# Variants of an Antibody Fv Against a Eubacteriales Cupin Domain

The starting design was an antibody Fv that sat against strands and neighbouring loops of a cupin domain-containing protein from Eubacteriales. All structures and outcomes described here were computed, and none was measured in a laboratory.

Target sequence: MLAKVLKDEGLIKSINGVNFVHKILKKGDVIDKHNHPGKEIVFAVMKGSFEITIGEEEKHLVKAGEALNFDGTNTISAVALDDSESLVVLVNKE

Starting design: VH: QVQLQESGPGLVKPSQTLSLTCSFSGFSLALSQGRFGWIRQPSGKGLEWLAHINSYDKKAYNPSLKSRLTISKDTSKNQVSLKITSVTAADTAVYFCARYNDNIDALDSWGQGTLVTVSS VL: DIQMTQSTSSLSASVGDRVTITCRASQSIDPNVNWYQQKPGKAVKLLIYWADSLQSGVPSRFSGSGSGTDYTLTISSLQQEDFATYFCQQEEGYIWTFGQGTKLEIK

Structure prediction before any mutation:
Amino acid sequence: MLAKVLKDEGLIKSINGVNFVHKILKKGDVIDKHNHPGKEIVFAVMKGSFEITIGEEEKHLVKAGEALNFDGTNTISAVALDDSESLVVLVNKE
Amino acid sequence: QVQLQESGPGLVKPSQTLSLTCSFSGFSLALSQGRFGWIRQPSGKGLEWLAHINSYDKKAYNPSLKSRLTISKDTSKNQVSLKITSVTAADTAVYFCARYNDNIDALDSWGQGTLVTVSS
Amino acid sequence: DIQMTQSTSSLSASVGDRVTITCRASQSIDPNVNWYQQKPGKAVKLLIYWADSLQSGVPSRFSGSGSGTDYTLTISSLQQEDFATYFCQQEEGYIWTFGQGTKLEIK
């Protein structure tokens, strides 16, 4: 096989300093506050929507087809506003 | 800030049941994702995982000890508990509770441990 | 079940040295290997997750690497406070498996 379908929940790929994480949440589920120092992060919404908090009070509504980019030094937390999925890409900054 | 504190009997006689409790602060078992579990360390030896439980009451046990272990949680008290039946001297160890953070796939918060000695 | 082996039980080094601690899985695994530091009388501390990601608040002299069966923890310039026991750990099928530990002794 020349290609592999990546569909599992959690860390689905790690290559050349890039981590790919598949998040699957039901409506009302939370992503607890955490950070990833030294990484640049893209939180891409594949299904549903999230209310995402970056740092202490910076809130964003992010819907399917949209992505949020932030420095991993900042904390992230989130609430799934409906049944939702995201692909989170984390890149080592050096 | 998540903090975990183990509470245990200190001394237990052989053949009795060992009961341990882990109390959480800065974190709600009822509202949060993750897994919470018990790890032990006999003196001068490595770490041995015993059991963990998640927010949906899904449980996993070390297969070599499963028949003697019961893990439970009480969300109203914000506590996770472990029972080990029919203890022997081999169960003498420091017992830790810890949180497995599903966002990083790691045990990111540990208690300081409580020593349990099994002795006549 | 997957076994994690730290073949070195203790290791001596001097302040300022570069130290490498190794961990071998019994079969190829996903790189969700974690490294922990244990000091007497203190809570165990997570250092590295996902094989090479540095945990928040951990000094940058700590780093991790590896894939497949072979994983390493590196301390680039050993400090006095790094005297401790270091464990690798992984999770597969909801089973948590620890290496036996490597005690780092400072000369």
């Amino acid at each position: 096989m020349l290609a592999k379908v990546l569909k599992d929940e959690g860390l689905i790929k790690s290559i050349n300093g890039v981590n790919f994480v598949h998040k699957i949440l039901k409506k009302g589920d939370v992503i607890d506050k955490h950070n990833h120092p030294g990484k640049e992060i893209v939180f891409a919404v594949m299904k549903g929507s999230f209310e995402i908090t970056i740092g202490e009070e910076e809130k964003h509504l992010v819907k399917a087809g949209e992505a949020l980019n932030f420095d991993g030094t900042n904390t992230i937390s989130a609430v799934a506003l409906d049944d939702s999925e995201s692909l989170v890409v984390l890149v080592n900054k050096e | 800030q998540v903090q975990l504190q183990e509470s245990g009997p200190g001394l237990v006689k052989p053949s009795q049941t060992l009961s341990l409790t882990c109390s959480f602060s800065g974190f709600s078992l009822a509202l949060s994702q993750g897994r919470f579990g018990w790890i032990r360390q006999p003196s001068g030896k490595g770490l041995e995982w015993l059991a963990h439980i998640n927010s949906y009451d899904k449980k996993a046990y070390n297969p070599s000890l499963k028949s003697r272990l019961t893990i439970s949680k009480d969300t109203s008290k914000n506590q996770v508990s472990l029972k080990i039946t029919s203890v022997t001297a081999a169960d003498t160890a420091v017992y830790f509770c810890a949180r497995y953070n599903d966002n990083i796939d790691a045990l990111d918060s540990w208690g300081q441990g409580t020593l349990v000695t099994v002795s006549s | 079940d997957i076994q994690m082996t730290q073949s070195t039980s203790s290791l001596s080094a001097s302040v300022g040295d570069r130290v490498t601690i190794t961990c071998r899985a019994s079969q190829s695994i996903d790189p969700n290997v974690n490294w922990y530091q244990q000091k007497p009388g203190k809570a165990v501390k997570l250092l590295i997750y996902w094989a090479d990601s540095l945990q928040s608040g951990v000094p940058s002299r700590f780093s991790g690497s590896g894939s497949g069966t072979d994983y390493t923890l590196t301390i680039s310039s050993l400090q006095q406070e790094d005297f401790a026991t270091y464990f690798c750990q992984q999770e597969e099928g909801y089973i948590w498996t620890f290496g036996q530990g490597t005690k780092l002794e400072i000369k």

Binder residues carry the prefix H: (heavy chain) or L: (light chain) and are numbered sequentially along each chain. Unprefixed residues, such as histidine H36 and leucine L11, belong to the target.

At the outset, L:W50 in CDR-L2 lay against L11, N19, V21, H36 and L90. Beside it, the framework residue L:Y49 packed against H36 and hydrogen-bonded to it, while L:S53 bonded to K39 and L:S56 rested on P37. In the heavy chain, H:Y56 in CDR-H2 hydrogen-bonded to D29, and H:N103 in CDR-H3 bonded to K23 and leaned on H34.

1. With L:P31→G in CDR-L1, predicted binding improved. Proline had only grazed S14, and glycine made similarly faint contact with L11 and S14. Elsewhere, L:D30 gained a salt bridge to K4, the H:D102 backbone bonded to K23, and H:D105 settled against G10, although L:S56 left P37. A more flexible backbone probably let the Fv seat itself better. This variant became the current lead.

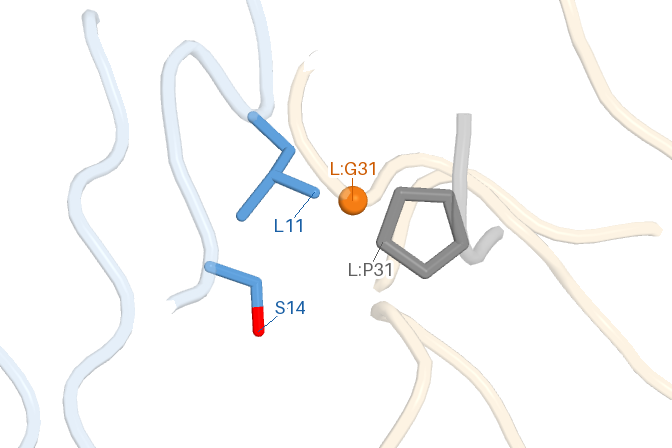
L:P31→G beside L11 and S14, with the old side chain in gray, the new residue in orange and target residues in blue. Here and below, any dashes link polar atoms that lie close in one sampled model; some don't hold up in repeat predictions, and the text doesn't count them.

2. On a quick assessment, L:D52→T in CDR-L2 seemed to hurt modelled binding. Aspartate had hydrogen-bonded to N19, whereas threonine merely brushed N92. The branched, neutral side chain apparently could not replace the carboxylate at this polar patch, and the mutation was dropped.

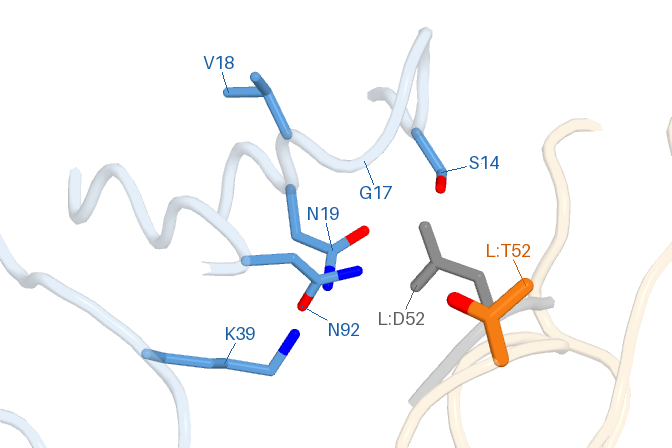
L:D52→T near S14, N19, K39 and N92.

3. Predicted affinity following L:D52→N decreased relative to the current lead. Asparagine exchanged the N19 hydrogen bond for one to S14 and a backbone bond to N92, while L:D30 lost its salt bridge and packing with K13, and H:D105 left G10. Since asparagine nearly matches aspartate in shape, the negative charge probably mattered, perhaps because K39 lay nearby. Aspartate stayed.

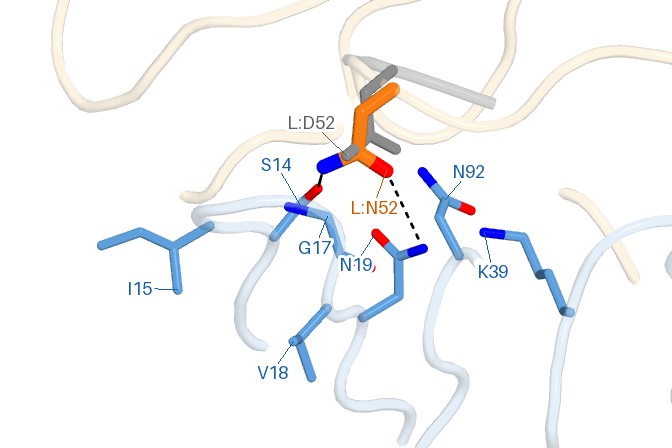
L:D52→N with S14, N19, K39 and N92 around it.

4. With L:D30→P in CDR-L1 and L:Y49→T in the framework, predicted binding weakened sharply, and no reliable pose emerged. Aspartate had formed salt bridges to K4 and K13 and a backbone-to-backbone hydrogen bond with S14, while tyrosine had engaged H36. Proline lacks both the charge and a backbone NH, and threonine lacks tyrosine's reach, so either could have been responsible. Neither was kept.

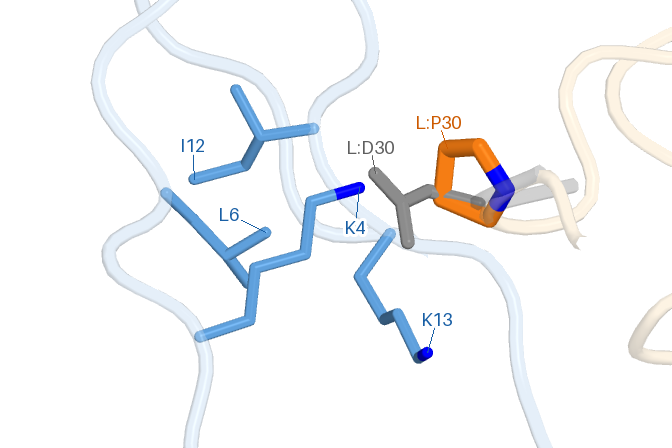
L:D30→P near K4, L6, I12 and K13, with the variant laid onto the earlier design's pose.

5. A first look at L:S53→W in CDR-L2 suggested severe harm to predicted binding. Serine had hydrogen-bonded to K39, but the tryptophan variant could not be placed on the target with confidence. The indole may have been too large for a site that suited a small hydroxyl group.

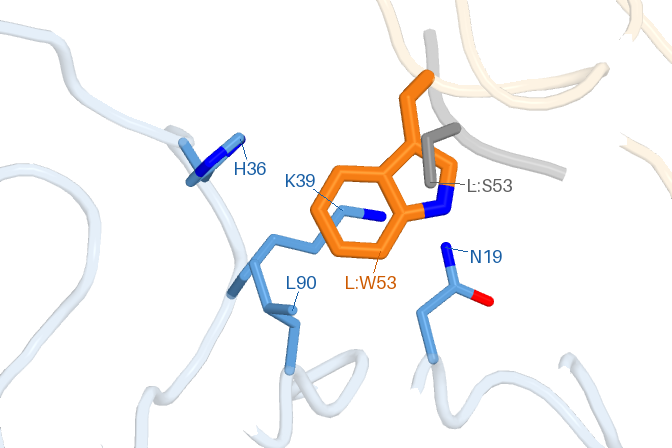
L:S53→W among N19, H36, K39 and L90.

6. Compared with the current lead, computed affinity following L:E92→Y in CDR-L3 decreased. Neither residue made steady contact with the target, although H:D105 lost its packing on G10. The local contacts did not explain the result, and glutamate was retained.

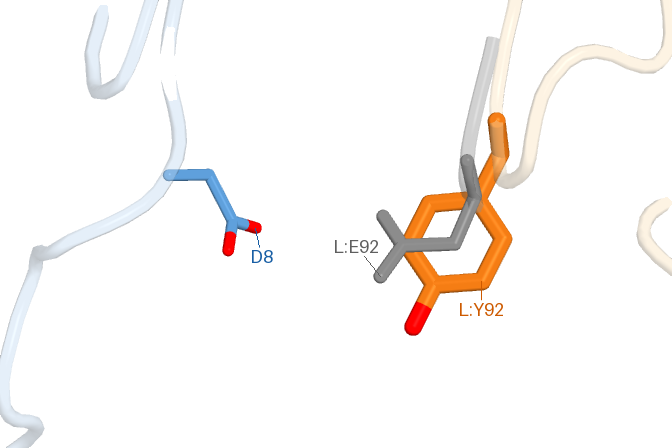
L:E92→Y shown with D8.

7. With L:W50→N in CDR-L2, modelled binding weakened greatly, and the pose became uncertain. Tryptophan had spanned L11, N19, V21, H36 and L90 while its backbone bonded to S14. A small polar amide presumably could not cover this largely hydrophobic surface as the broad indole ring had.

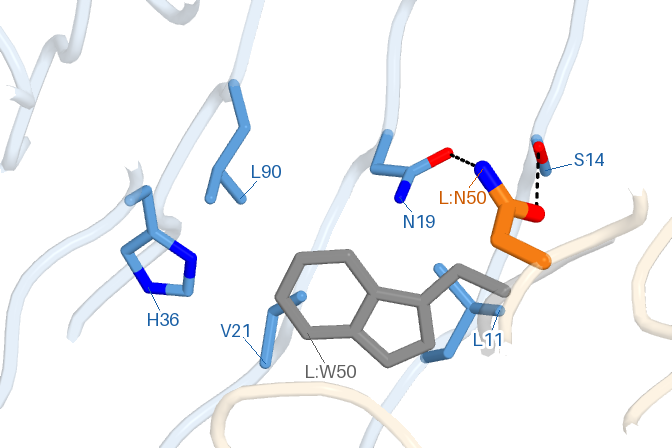
L:W50→N facing L11, N19, V21, H36 and L90.

8. On brief inspection, L:S53→R seemed to hurt predicted binding badly, leaving no dependable pose. Arginine put a positive charge where serine had bonded to the likewise positive K39. Repulsion may have contributed, but the similar result with neutral tryptophan pointed to bulk as a shared cause. Serine remained.

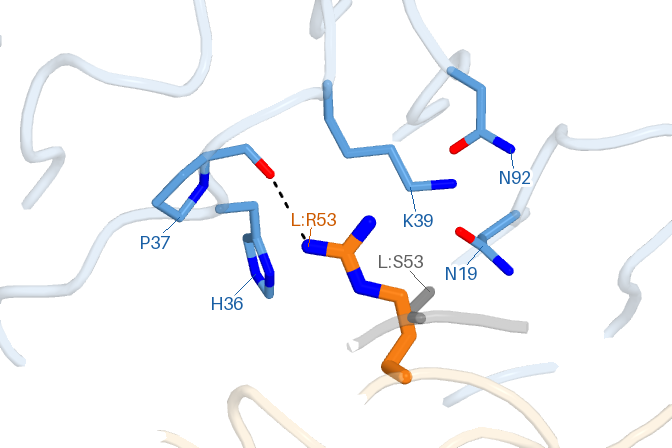
L:S53→R near N19, H36, P37 and K39.

9. Predicted affinity following H:D102→S in CDR-H3 increased over that of the current lead. Both residues hydrogen-bonded to K23 through the backbone, so the contacts offered no clear explanation. One possibility was that serine avoided the cost of partly burying a carboxylate that formed no salt bridge with the target. The mutation was carried forward.

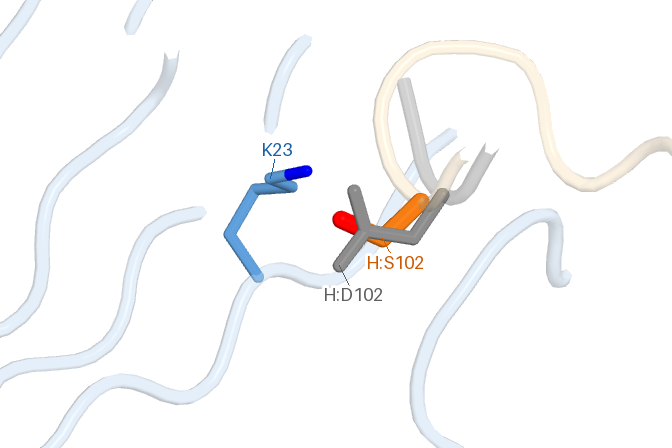
H:D102→S beside K23.

10. With H:N103→F in CDR-H3, computed binding weakened markedly, and the Fv had no convincing placement. In the current lead, asparagine hydrogen-bonded to K23, H34 and the D32 backbone, and also rested on H34. A phenyl ring can form none of those hydrogen bonds, which probably contributed to the decline.

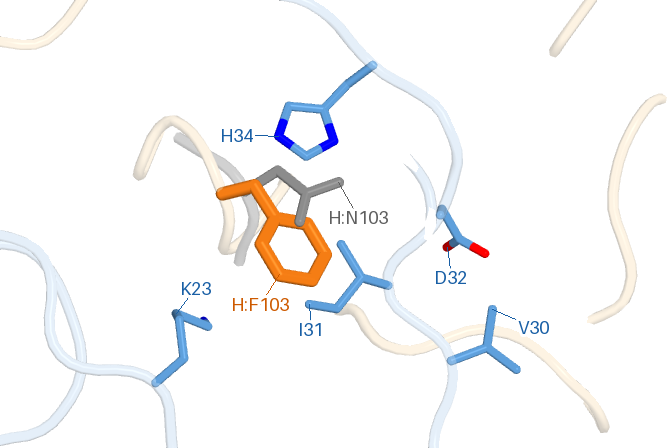
H:N103→F among K23, I31, D32 and H34.

11. A quick appraisal of H:D105→E in CDR-H3 with L:D52→Y indicated much weaker predicted binding. Glutamate kept the G10 packing and the bond to the L11 backbone, and added packing on L11. Tyrosine only skimmed S14, G17 and N92, whereas L:D52 in the current lead bonded to N19 and N92 and formed a salt bridge with K39. The links from H:S102 to K23 and L:D30 to K13 also disappeared. Losing L:D52 was a plausible cause, though the two effects could not be separated.

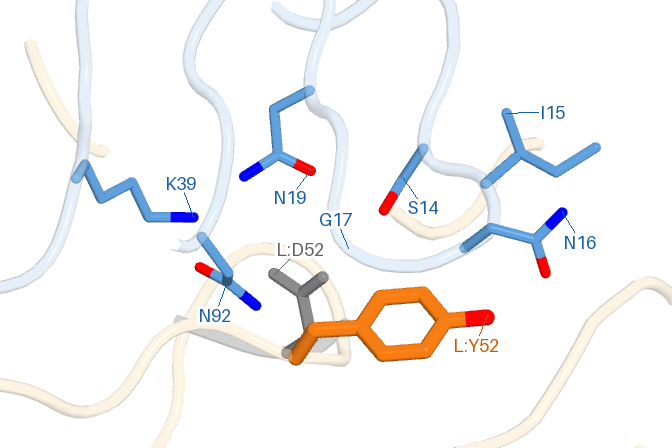
L:D52→Y near S14, G17, N19, K39 and N92.

12. Following H:Q33→M in CDR-H1 and H:S55→K in CDR-H2, modelled affinity increased. Methionine lay against D29 as glutamine had, while lysine formed a salt bridge to D29 where serine had made no lasting contact. A hydrogen bond from L:S53 to N19 was lost. The new charge pair was a likely benefit, but neither mutation was tested alone. Both entered the current lead.

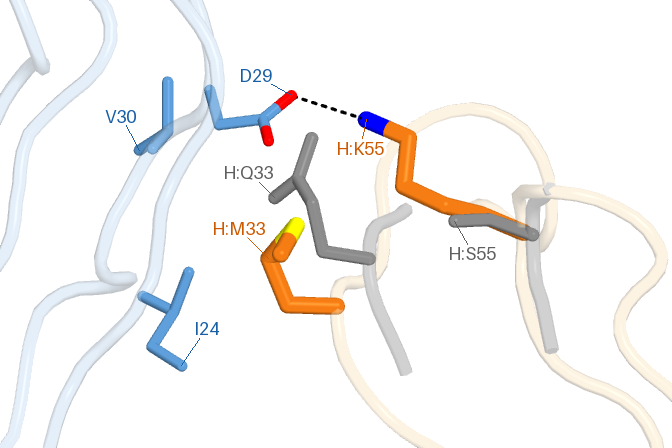
H:Q33→M and H:S55→K beside I24, D29 and V30.

13. With L:I95→P in CDR-L3, predicted binding weakened. Neither residue touched the target consistently, yet the hydrogen bonds from the L:W50 backbone to S14 and from L:D52 to N19 were lost, while L:N32 gained one to the L11 backbone. Proline may have reshaped its loop and shifted the neighbouring ones. Isoleucine was kept.

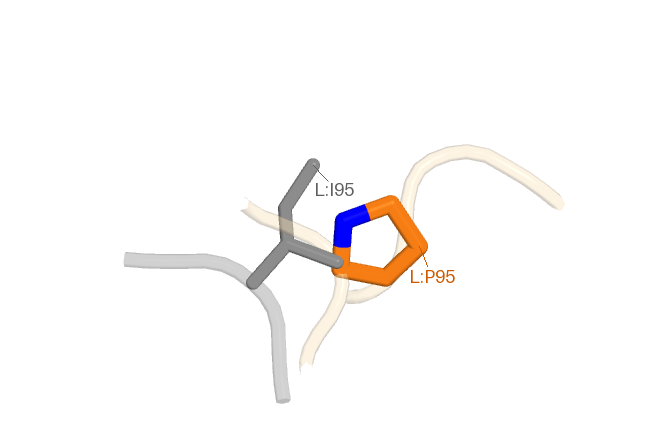
L:I95→P, with no target residue close enough to be drawn.

14. At first pass, L:N32→L in CDR-L1 seemed neutral for predicted binding. Leucine rested on L11 just as asparagine had, suggesting that this contact accepted either a polar or a nonpolar side chain of similar size. The current lead was unchanged.

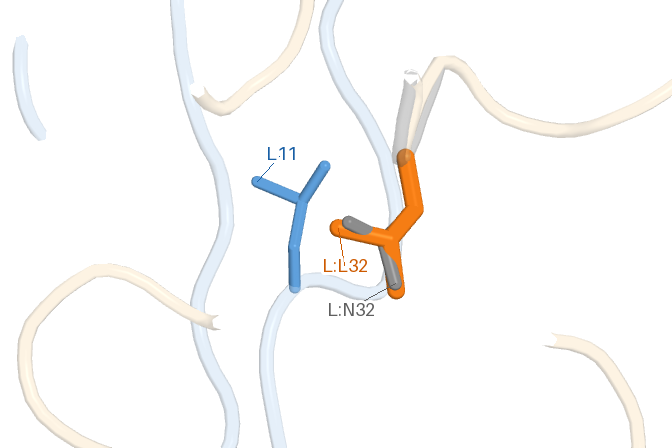
L:N32→L next to L11.

15. Computed affinity following H:S102→D and H:D105→E fell far below that of the current lead. The restored aspartate only grazed K23, without serine's backbone bond, and glutamate again added packing on L11. L:D30 lost its salt bridges to K4 and K13, although L:S56 regained P37. The pair undid an earlier gain, and the longer glutamate may also have displaced the Fv, since both variants containing it parted L:D30 from K13.

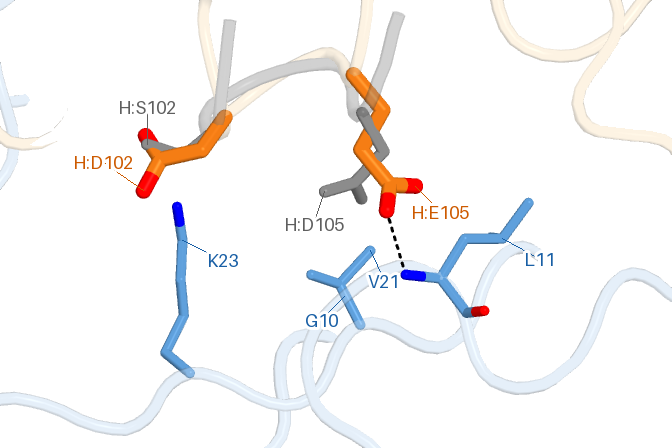
H:S102→D and H:D105→E with G10, L11, V21 and K23.

16. With H:N103→V, modelled binding weakened steeply. Valine still lay against H34 but made no hydrogen bond to it or to the D32 backbone. The bonds from L:W50 to S14 and L:D52 to N19 also vanished. Together with the phenylalanine variant, this suggested that a nonpolar side chain was insufficient here.

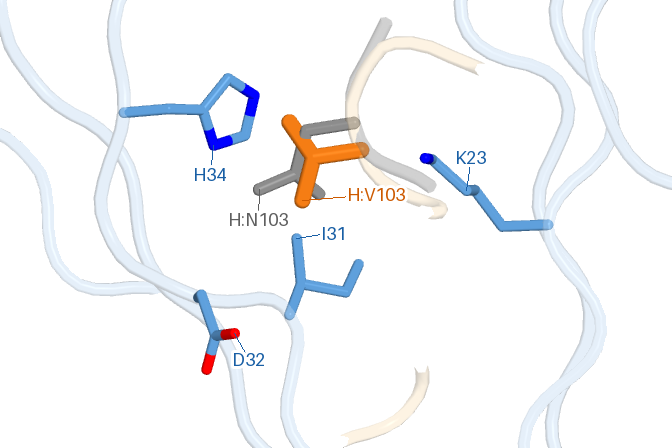
H:N103→V near K23, I31, D32 and H34.

17. A brief evaluation of H:D105→N with L:Y49→L suggested little change in predicted binding. Asparagine packed against G10 and L11 but gave up the bond to the L11 backbone, leucine lost tyrosine's hold on H36, and L:D52 released N19 and K39. In apparent compensation, H:R35 formed a salt bridge with E9 and bonded to its backbone, and the H:N103 backbone bonded to H36. The pair was not adopted.

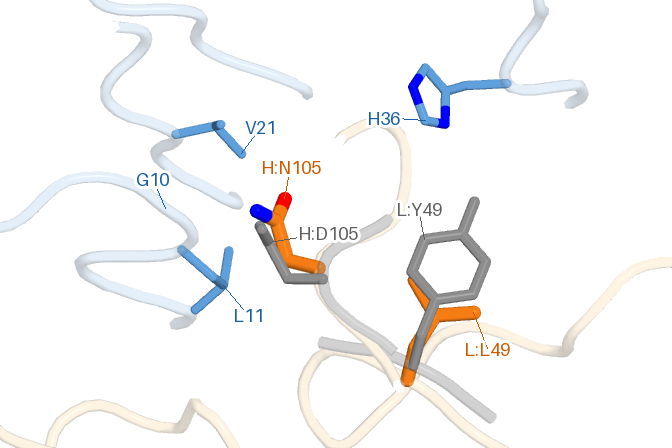
H:D105→N and L:Y49→L with G10, L11, V21 and H36.

18. Predicted affinity following H:S102→Q and H:N103→Y decreased relative to the current lead. Glutamine preserved the backbone bond to K23. Tyrosine lay across I31, D32 and H34, bonded to the side chain and backbone of D32, and reached H36 through its own backbone, but lacked asparagine's hydrogen bond to H34. That loss or the added bulk might have outweighed the new contacts, though neither mutation was isolated. Both were set aside.

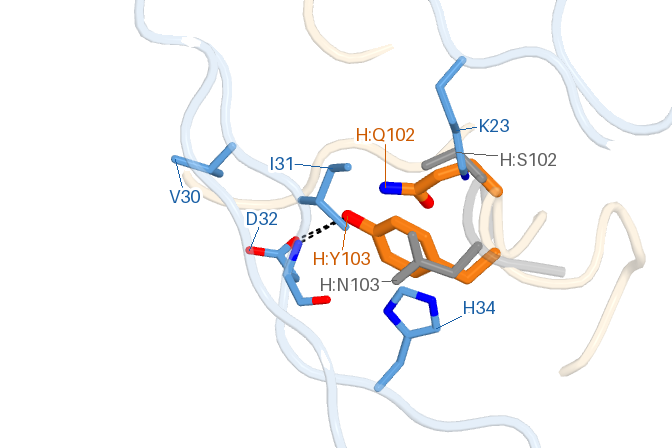
H:S102→Q and H:N103→Y beside K23, I31, D32 and H34.

The best design overall was variant 12, which carried L:P31→G, H:D102→S, H:Q33→M and H:S55→K. Its interface was modelled with confidence, and its predicted binding was far better than that of the starting design.

Final design: VH: QVQLQESGPGLVKPSQTLSLTCSFSGFSLALSMGRFGWIRQPSGKGLEWLAHINKYDKKAYNPSLKSRLTISKDTSKNQVSLKITSVTAADTAVYFCARYNSNIDALDSWGQGTLVTVSS VL: DIQMTQSTSSLSASVGDRVTITCRASQSIDGNVNWYQQKPGKAVKLLIYWADSLQSGVPSRFSGSGSGTDYTLTISSLQQEDFATYFCQQEEGYIWTFGQGTKLEIK

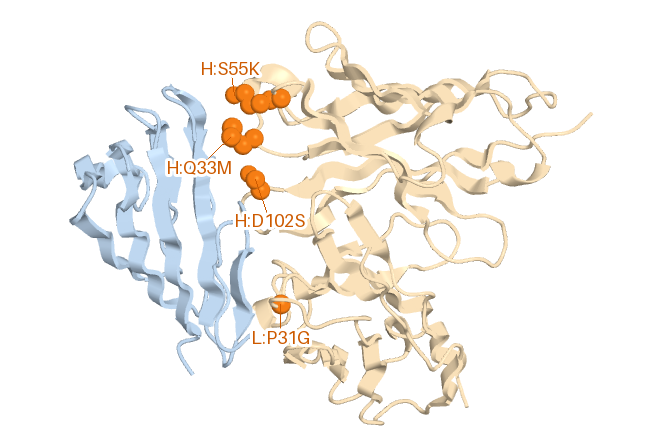
The final complex, with the target in pale blue, the binder in pale orange and side chains that differ from the start as orange spheres.

In the light chain, the predictions favored a broad aromatic side chain at L:W50 over the patch formed by L11, V21 and L90. Around it, they favored aspartate at L:D52 facing N19 and K39, a small hydroxyl at L:S53, and flexible glycine at L:G31, next to the salt bridges from L:D30 to K4 and K13. In the heavy chain, they favored small, neutral H:S102, a compact hydrogen-bonding amide at H:N103 for D32 and H34, and the pairing of H:M33 with positive H:K55, which joined H:Y56 around D29.

Leucine was tolerated at L:N32, and at L:Y49 when accompanied by H:D105→N. The predictions disfavored shrinking L:W50, neutralizing L:D52, placing bulky residues at L:S53, and using nonpolar or aromatic residues at H:N103. Proline at L:D30, threonine at L:Y49 and glutamate at H:D105 were suspect, though seen only in paired mutations. L:E92 and L:I95 also fared better than the replacements tried, despite having no steady hold on the target.